The binder covered a largely helical surface of a putative bacterial ArsR family transcriptional regulator, formed by two stretches far apart in sequence and the loops beside them.

Target sequence: MTATTDPSAAPECVHPEAVERVVRNAPAPAEVATVAALFKLLGDPTRARLLYALLEAGELCVCDLAAATGTSETTVSQALRLLRGADVVDGRREGRNVFYRLADSHVRMLLEVSRTHVSHPTGLEPR

Starting binder sequence: SSRRGAMRLLRAAFLILLHGVIRDPARRAELNRQMDAMWDELYGDDDSEETRRLREEMRAFQRQ

Predicted starting complex, target first:
Amino acid sequence: MTATTDPSAAPECVHPEAVERVVRNAPAPAEVATVAALFKLLGDPTRARLLYALLEAGELCVCDLAAATGTSETTVSQALRLLRGADVVDGRREGRNVFYRLADSHVRMLLEVSRTHVSHPTGLEPR
Amino acid sequence: SSRRGAMRLLRAAFLILLHGVIRDPARRAELNRQMDAMWDELYGDDDSEETRRLREEMRAFQRQ
Repeated sequence: MTATTDPSAAPECVHPEAVERVVRNAPAPAEVATVAALFKLLGDPTRARLLYALLEAGELCVCDLAAATGTSETTVSQALRLLRGADVVDGRREGRNVFYRLADSHVRMLLEVSRTHVSHPTGLEPR
Repeated sequence: SSRRGAMRLLRAAFLILLHGVIRDPARRAELNRQMDAMWDELYGDDDSEETRRLREEMRAFQRQ
């Protein structure tokens, strides 16, 4: 008990300055929940392939996305509905077609960073 | 290794997405500092035109 700390503080810590910094800078629970939901949305391989196709091409309709990713049109349509509902993509009508594009600047930036990083590997990709 | 590269990308992704959610100026300043450190981890020695252009986009993004 001789090393009693502030009752509002955590028990004895190994790195108290780091703990304090984390607590001071912690995102609010709602902010973390939003980020976590975006990670779950982006963490599907099919949805990820669609997003990279849109990043590369700018805009694509469902049939072109299906062809580009080797994914059925039904699966592409379902993925686009989820992504549109989260404001990650947006659709633009042109005649009888809807062309989808990336709509979220944060998701676009994440995709660009990850694409650039993979294309500048420090030692890989034999094939 | 490719596993460490993937972990750096995951951390980068978290910071980028969190930047879209946090609005407090002091907290955003700390995020921008962390994003600058992330940049150095991912691209520190890369001086290609593509990487320079992406850095300019990142800077503009950080000001949003």

One helical stretch of the target ran from Glu31 to Leu42 and the other from Ser105 to His117, mixing hydrophobic side chains with polar ones. The binder was a three-helix miniprotein of 64 residues, and its starting sequence could not be placed on the target with confidence. Every structure and every statement about binding here came from prediction, not measurement. Each design was made from the running best and compared with it, and the changed residues always belonged to the binder.

## Design 1

Changing leucine 17 to aspartate in helix 1 and glutamate 50 to isoleucine in helix 3 gave a design predicted to bind worse than the start. One position gained a charge and the other lost one, but without a reliable model of the complex, neither could be tied to a contact.

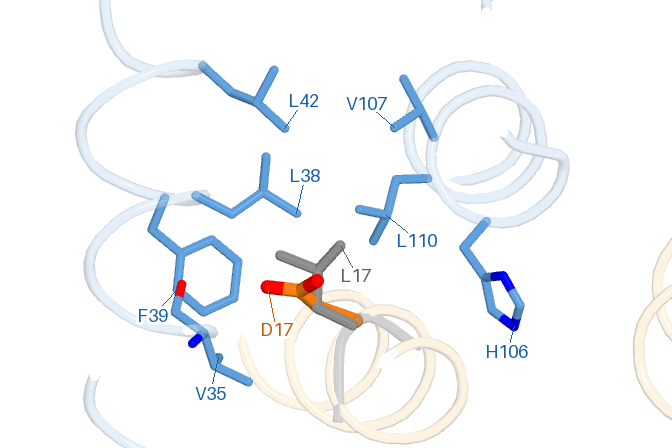
Leucine 17 to aspartate near target Val35, Leu38, Phe39 and Leu110, with the old side chain gray, the new one orange and target residues blue. In every panel, a dashed line is a polar contact in that particular model; the discussion ignores those that don't recur across predictions.

## Design 2

With leucine 9 changed to threonine and isoleucine 16 to valine, both in helix 1, the design was expected to be a weaker binder. Both changes trimmed hydrophobic surface, although the binder's placement remained too uncertain to show whether that mattered.

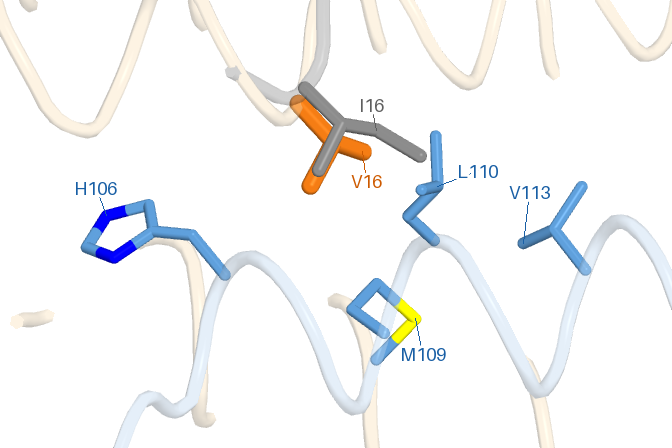
Isoleucine 16 to valine, with target His106, Met109, Leu110 and Val113.

## Design 3

Isoleucine 16 to threonine and glycine 20 to valine, a turn apart on helix 1, were together predicted to worsen binding. The first added polarity and the second added bulk. Again there were no dependable contacts to explain the result.

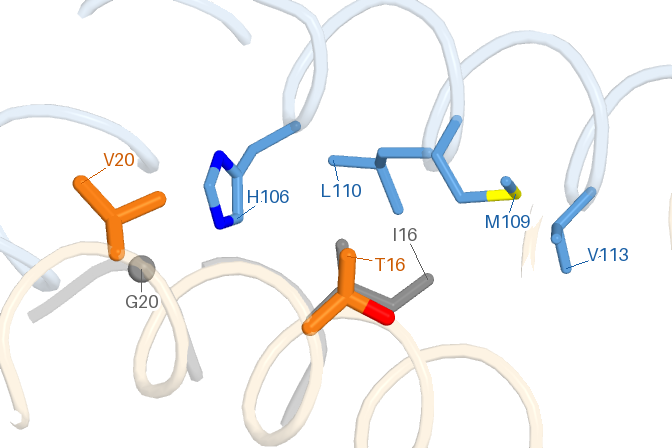
Isoleucine 16 to threonine and glycine 20 to valine, with target His106, Met109, Leu110 and Val113.

## Design 4

A lone change in the loop after helix 1, isoleucine 22 to leucine, was expected to make a weaker binder. It only moved a branch in the side chain, and the unresolved complex offered no explanation.

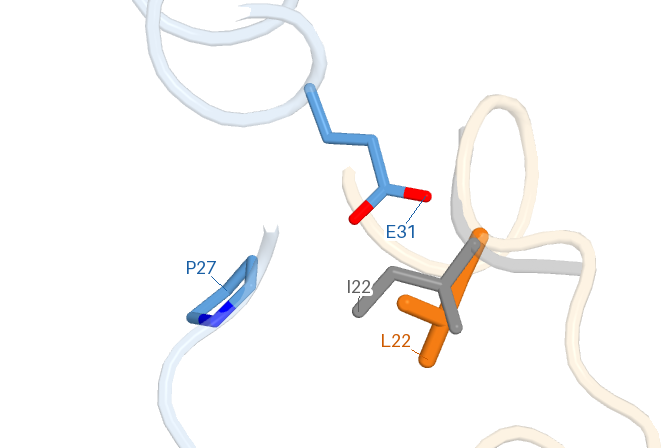
Isoleucine 22 to leucine, with target Pro27 and Glu31.

## Design 5

The pairing of leucine 17 to tyrosine in helix 1 with threonine 51 to serine in helix 3 was predicted to bind worse. The effect of the larger aromatic side chain could not be traced, since the binder still had no settled position. The starting sequence remained the running best.

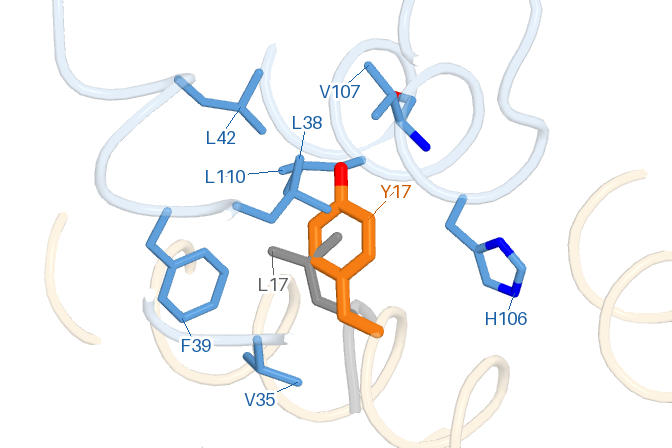
Leucine 17 to tyrosine, with target Val35, Leu38, Phe39 and Leu110.

## Design 6

Phenylalanine 14 to tyrosine in helix 1, together with tyrosine 43 to tryptophan in helix 2, gave a design expected to be a stronger binder. A credible complex now emerged. Tyr14 rested against target Val35 and Phe39, while Trp43 lay on target Val113, Thr116 and His117 and hydrogen-bonded to the backbone of His120. The rings may have anchored the binder on both helical stretches, though their contributions could not be separated. This became the running best.

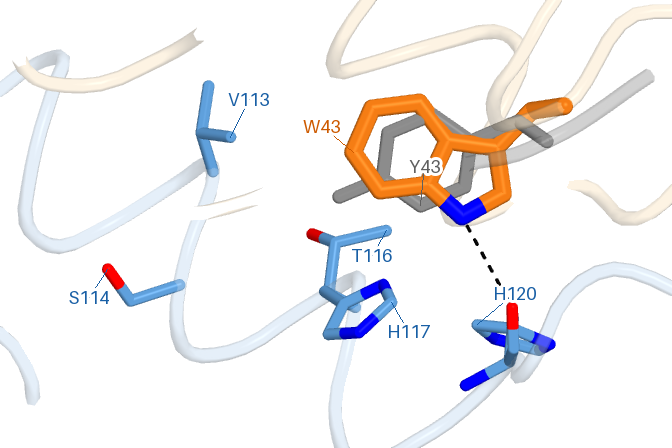
Tyrosine 43 to tryptophan, with target Val113, Thr116, His117 and His120.

## Design 7

When phenylalanine 61 in helix 3 was changed to leucine, the design was predicted to bind far better. Leucine touched target His106 and Met109, as phenylalanine had. Further back along the helix, however, binder Glu50 gained a hydrogen bond to target Thr116, and binder Leu54 met target Met109. The smaller side chain probably let helix 3 settle more closely against the target. The change was kept.

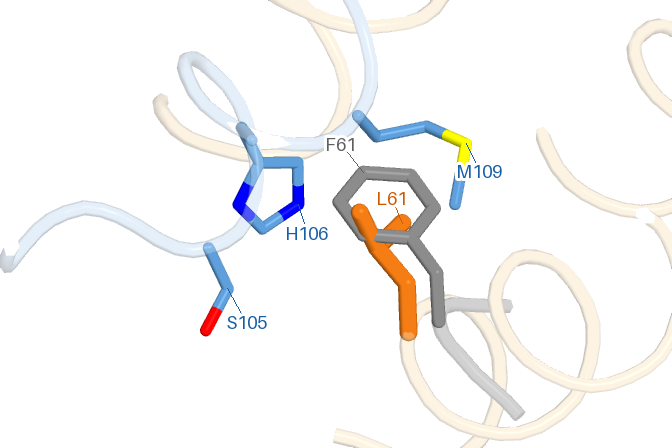
Phenylalanine 61 to leucine, with target Ser105, His106 and Met109.

## Design 8

Glycine 5 to serine in helix 1 and tryptophan 43 to phenylalanine in helix 2 were expected to yield a stronger binder. Gly5 had hydrogen-bonded to target His117 through its backbone, and Ser5 kept a bond to that residue. Phe43 covered target Val113, Thr116 and His117 like the tryptophan, and its backbone bonded to Thr122. Binder Leu42 also reached target His117, while binder Leu10 left target Phe39. The benefit may have come from a better fit around the histidine. Both changes were carried forward.

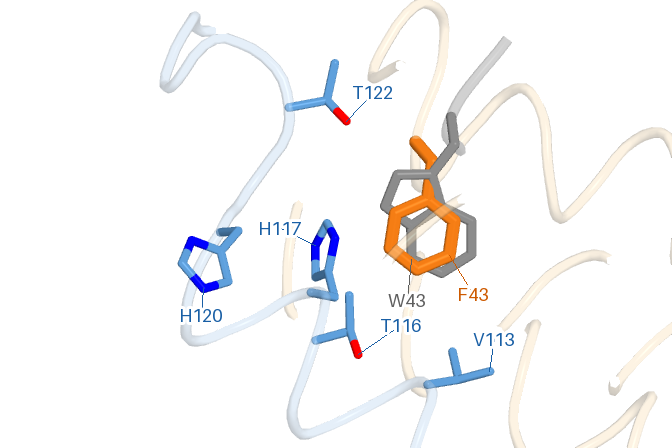
Tryptophan 43 to phenylalanine, with target Val113, Thr116, His117 and Thr122.

## Design 9

Changing leucine 17 to glutamine and leucine 18 to isoleucine, neighbors in helix 1, gave a design predicted to bind far worse. Leu17 had sat among target Val35, Leu38, Phe39 and Leu110. Gln17 stayed there and added a hydrogen bond to the backbone of target His106. Ile18 kept target Pro27 and Val35 and added Glu31, but binder Tyr14 lost Val35. Burying a polar amide in a hydrophobic pocket plausibly cost more than the new bond repaid. Neither change was kept.

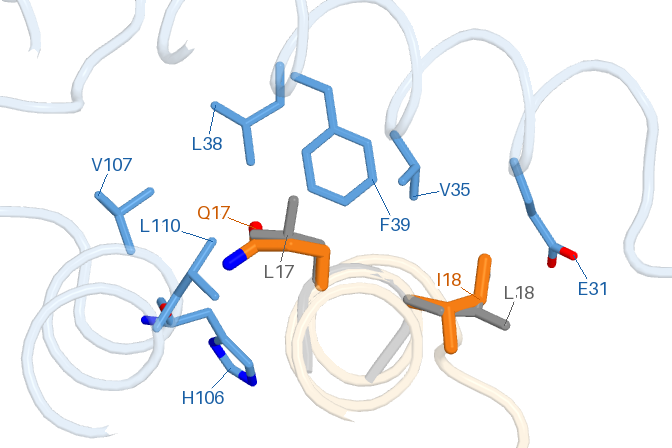
Leucine 17 to glutamine and leucine 18 to isoleucine, with target Glu31, Val35, Phe39 and His106.

## Design 10

A much weaker binder was expected after isoleucine 16 was changed to threonine and leucine 17 to glycine. Ile16 had spanned target His106, Met109, Leu110 and Val113, whereas Thr16 reached only His106. Gly17 left the leucine's pocket empty and merely grazed target Val35. The pair probably hollowed out the hydrophobic center of the interface, and glycine may also have loosened helix 1. The design was set aside.

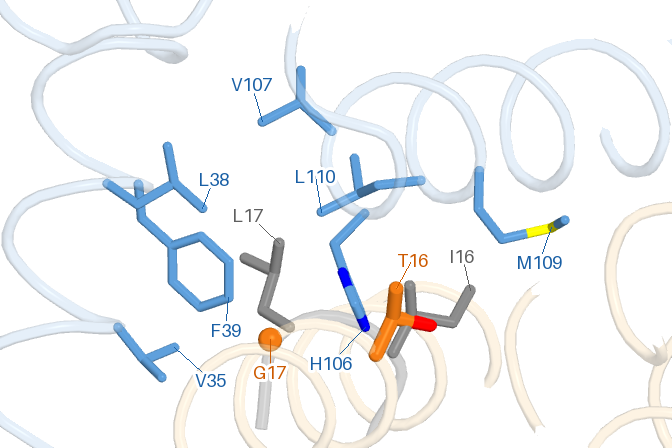
Isoleucine 16 to threonine and leucine 17 to glycine, with target Val35, Phe39, His106 and Leu110.

## Design 11

Leucine 9 to isoleucine and alanine 13 to valine, both in helix 1, were predicted to make binding worse. Position 9 still touched target Ser114 and His117, and position 13 still touched target Phe39 and Leu110, but binder Leu18 lost target Val35. The contacts explained little. Both new side chains branch close to the backbone, which suits a helix poorly and may have shifted this one. The running best stood.

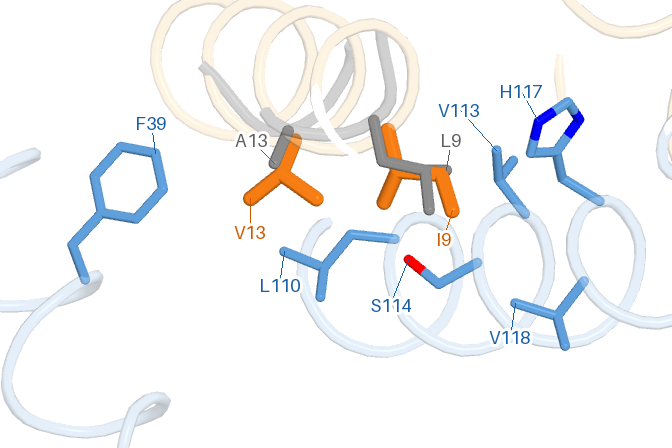
Leucine 9 to isoleucine and alanine 13 to valine, with target Phe39, Leu110, Ser114 and His117.

## Design 12

With leucine 9 changed to methionine and leucine 17 to glutamate in helix 1, the design was predicted to bind far worse. Met9 kept the leucine's contacts and added target Val113. Glu17 stayed among target Val35, Leu38 and Leu110 but lost Phe39, as did binder Tyr14. Binder Leu61 lost target Ser105, while binder Glu57 gained a salt bridge to target Arg108. A charge buried in the hydrophobic pocket was the likelier culprit, consistent with the glutamine result. Both changes were dropped.

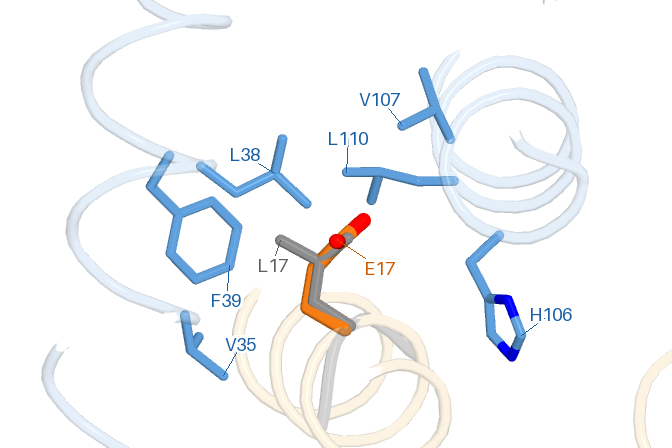
Leucine 17 to glutamate, with target Val35, Leu38, Phe39 and Leu110.

## Design 13

Arginine 27 to methionine in helix 2, combined with leucine 61 to phenylalanine in helix 3, was expected to give a far weaker binder. Arg27 had formed a salt bridge with target Glu31, and Leu61 had lain against target Ser105, His106 and Met109. Afterward, the complex could no longer be modelled reliably. The return of the bulky ring and the loss of the charge could both have contributed, and neither change was retained.

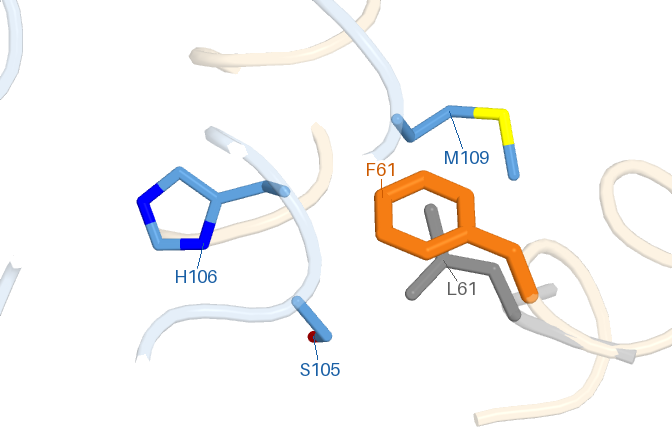
Leucine 61 to phenylalanine, with target Ser105, His106 and Met109.

## Design 14

The design changing phenylalanine 43 to tyrosine and leucine 61 to phenylalanine was predicted to bind far worse. Tyr43 kept target Thr116 but lost Val113, His117 and the backbone bond to Thr122, perhaps because its hydroxyl fitted poorly. Phe61 touched the same residues as leucine. Binder His19 lost its packing against target His106, while binder Leu9 gained target Val113. Design 7 had already implicated Phe61, so the tyrosine's share was uncertain. The running best was unchanged.

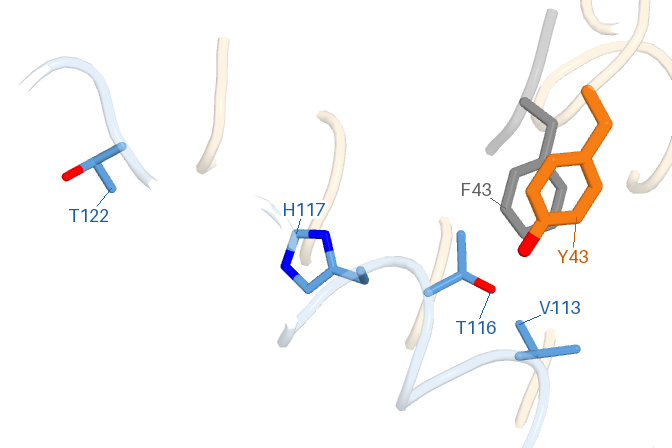
Phenylalanine 43 to tyrosine, with target Val113, Thr116, His117 and Thr122.

## Design 15

Changing glutamate 41 to arginine in helix 2 left predicted binding about the same. Neither side chain made lasting contact with the target, which probably explained why reversing the charge mattered so little. Glutamate was retained.

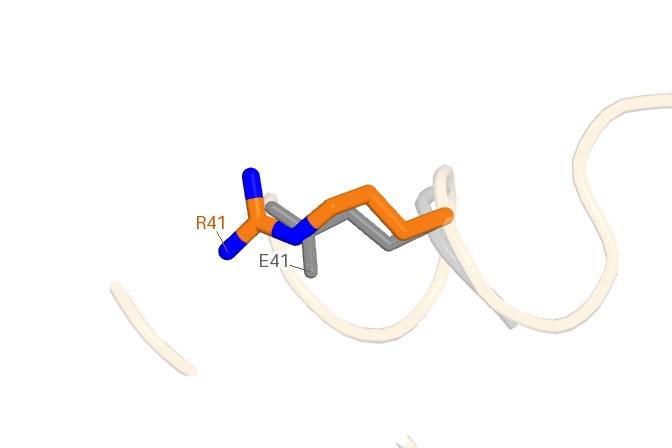
Glutamate 41 to arginine, with no target residue near enough to be drawn.

## Design 16

Histidine 19 to arginine in helix 1 and glutamate 57 to lysine in helix 3 produced a design predicted to bind better. Arg19, like the histidine, lay against target His106 and hydrogen-bonded to it. Glu57 had sat near the like-charged target Glu112, with which Lys57 now formed a salt bridge. Binder Leu10 regained target Phe39, Leu17 traded target Val35 for Val107, and Gly20 lost its backbone bond to target His106. Turning repulsion into attraction was the most plausible benefit, although it was not tested alone. This became the running best.

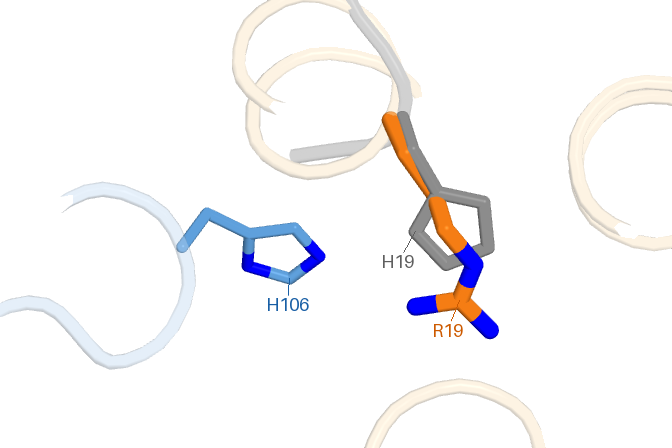
Histidine 19 to arginine, with target His106.

## Design 17

On its own, arginine 27 to phenylalanine in helix 2 was expected to make a far weaker binder. The salt bridge to target Glu31 gave way to a contact with target Pro27, while binder Val21 and Ile22 reached target Val35 and Pro27, respectively. The added nonpolar packing apparently could not replace the charge pair, in keeping with the methionine design. Arginine was kept.

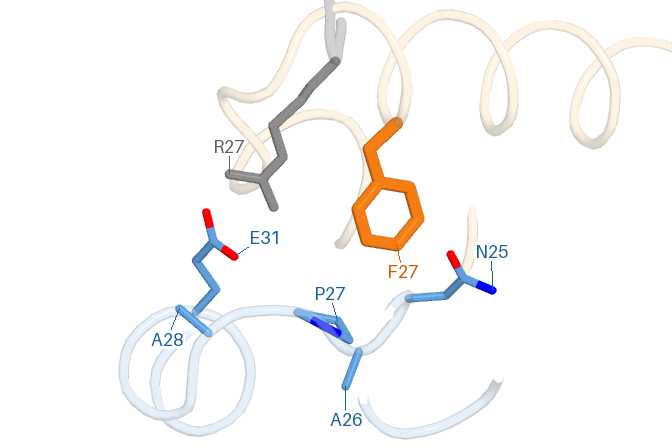
Arginine 27 to phenylalanine, with target Pro27, Ala28 and Glu31.

## Design 18

With alanine 13 changed to asparagine in helix 1 and phenylalanine 43 to tryptophan in helix 2, the design was predicted to bind about equally well. Asn13 kept target Phe39 and Leu110 and hydrogen-bonded to Ser114, while Trp43 covered the same patch as phenylalanine. Binder Leu17, Lys57 and Gln64 gained contacts with target Val35, Glu112 and Ser105, respectively, but binder Leu42 lost target His117. Both changes may have been neutral, or they may have offset each other. Neither was adopted.

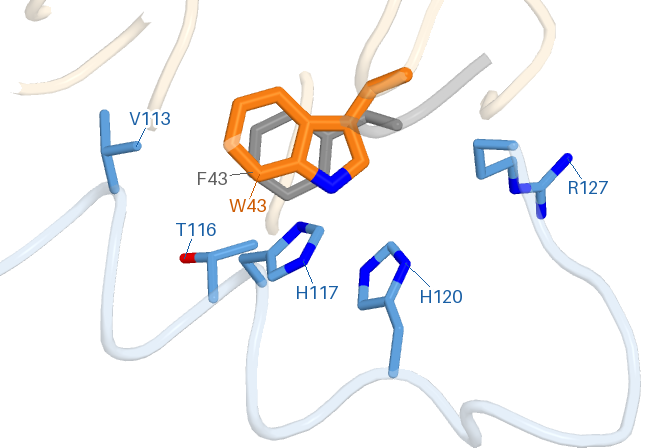
Phenylalanine 43 to tryptophan, with target Val113, Thr116, His117 and His120.

## The resulting binder

Design 16 was the best overall, with a confidently modelled interface, and was predicted to bind far better than the start. It differed from the starting sequence at Ser5, Tyr14, Arg19, Phe43, Lys57 and Leu61.

Final binder sequence: SSRRSAMRLLRAAYLILLRGVIRDPARRAELNRQMDAMWDELFGDDDSEETRRLREKMRALQRQ

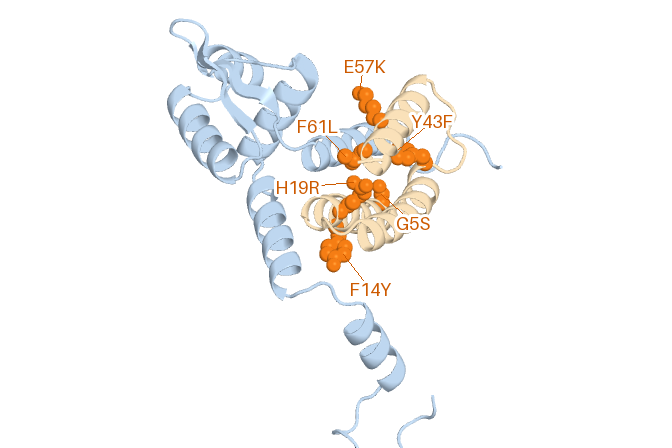
The final complex, with the target pale blue, the binder pale orange and side chains that differ from the start as orange spheres.

The predictions favored a hydrophobic face on helix 1 bridging the target's two helical stretches. Binder Leu17 filled the pocket of target Leu38, Phe39, Val107 and Leu110, Ile16 covered target His106, Met109, Leu110 and Val113, and Tyr14 lay on target Val35 and Phe39. On helix 2, phenylalanine or tryptophan at position 43 suited target Val113, Thr116 and His117. On helix 3, leucine was strongly preferred to phenylalanine at position 61, beside target His106 and Met109.

Around this core, the models favored positive binder residues opposite target glutamates, with Arg27 facing Glu31 and, on less direct evidence, Lys57 facing Glu112. Binder Ser5, Arg19 and Glu50 supplied hydrogen bonds to target His117, His106 and Thr116, respectively.

The clearest things to avoid were phenylalanine at position 61 and a nonpolar residue at 27, each tested alone. Paired changes also argued against anything polar, charged or tiny at 17, a shorter side chain at 16, tyrosine at 43, and branching near the backbone at 9 and 13. Extra contacts did not rescue predicted binding when a design put polarity into the hydrophobic pocket or gave up the salt bridge to target Glu31.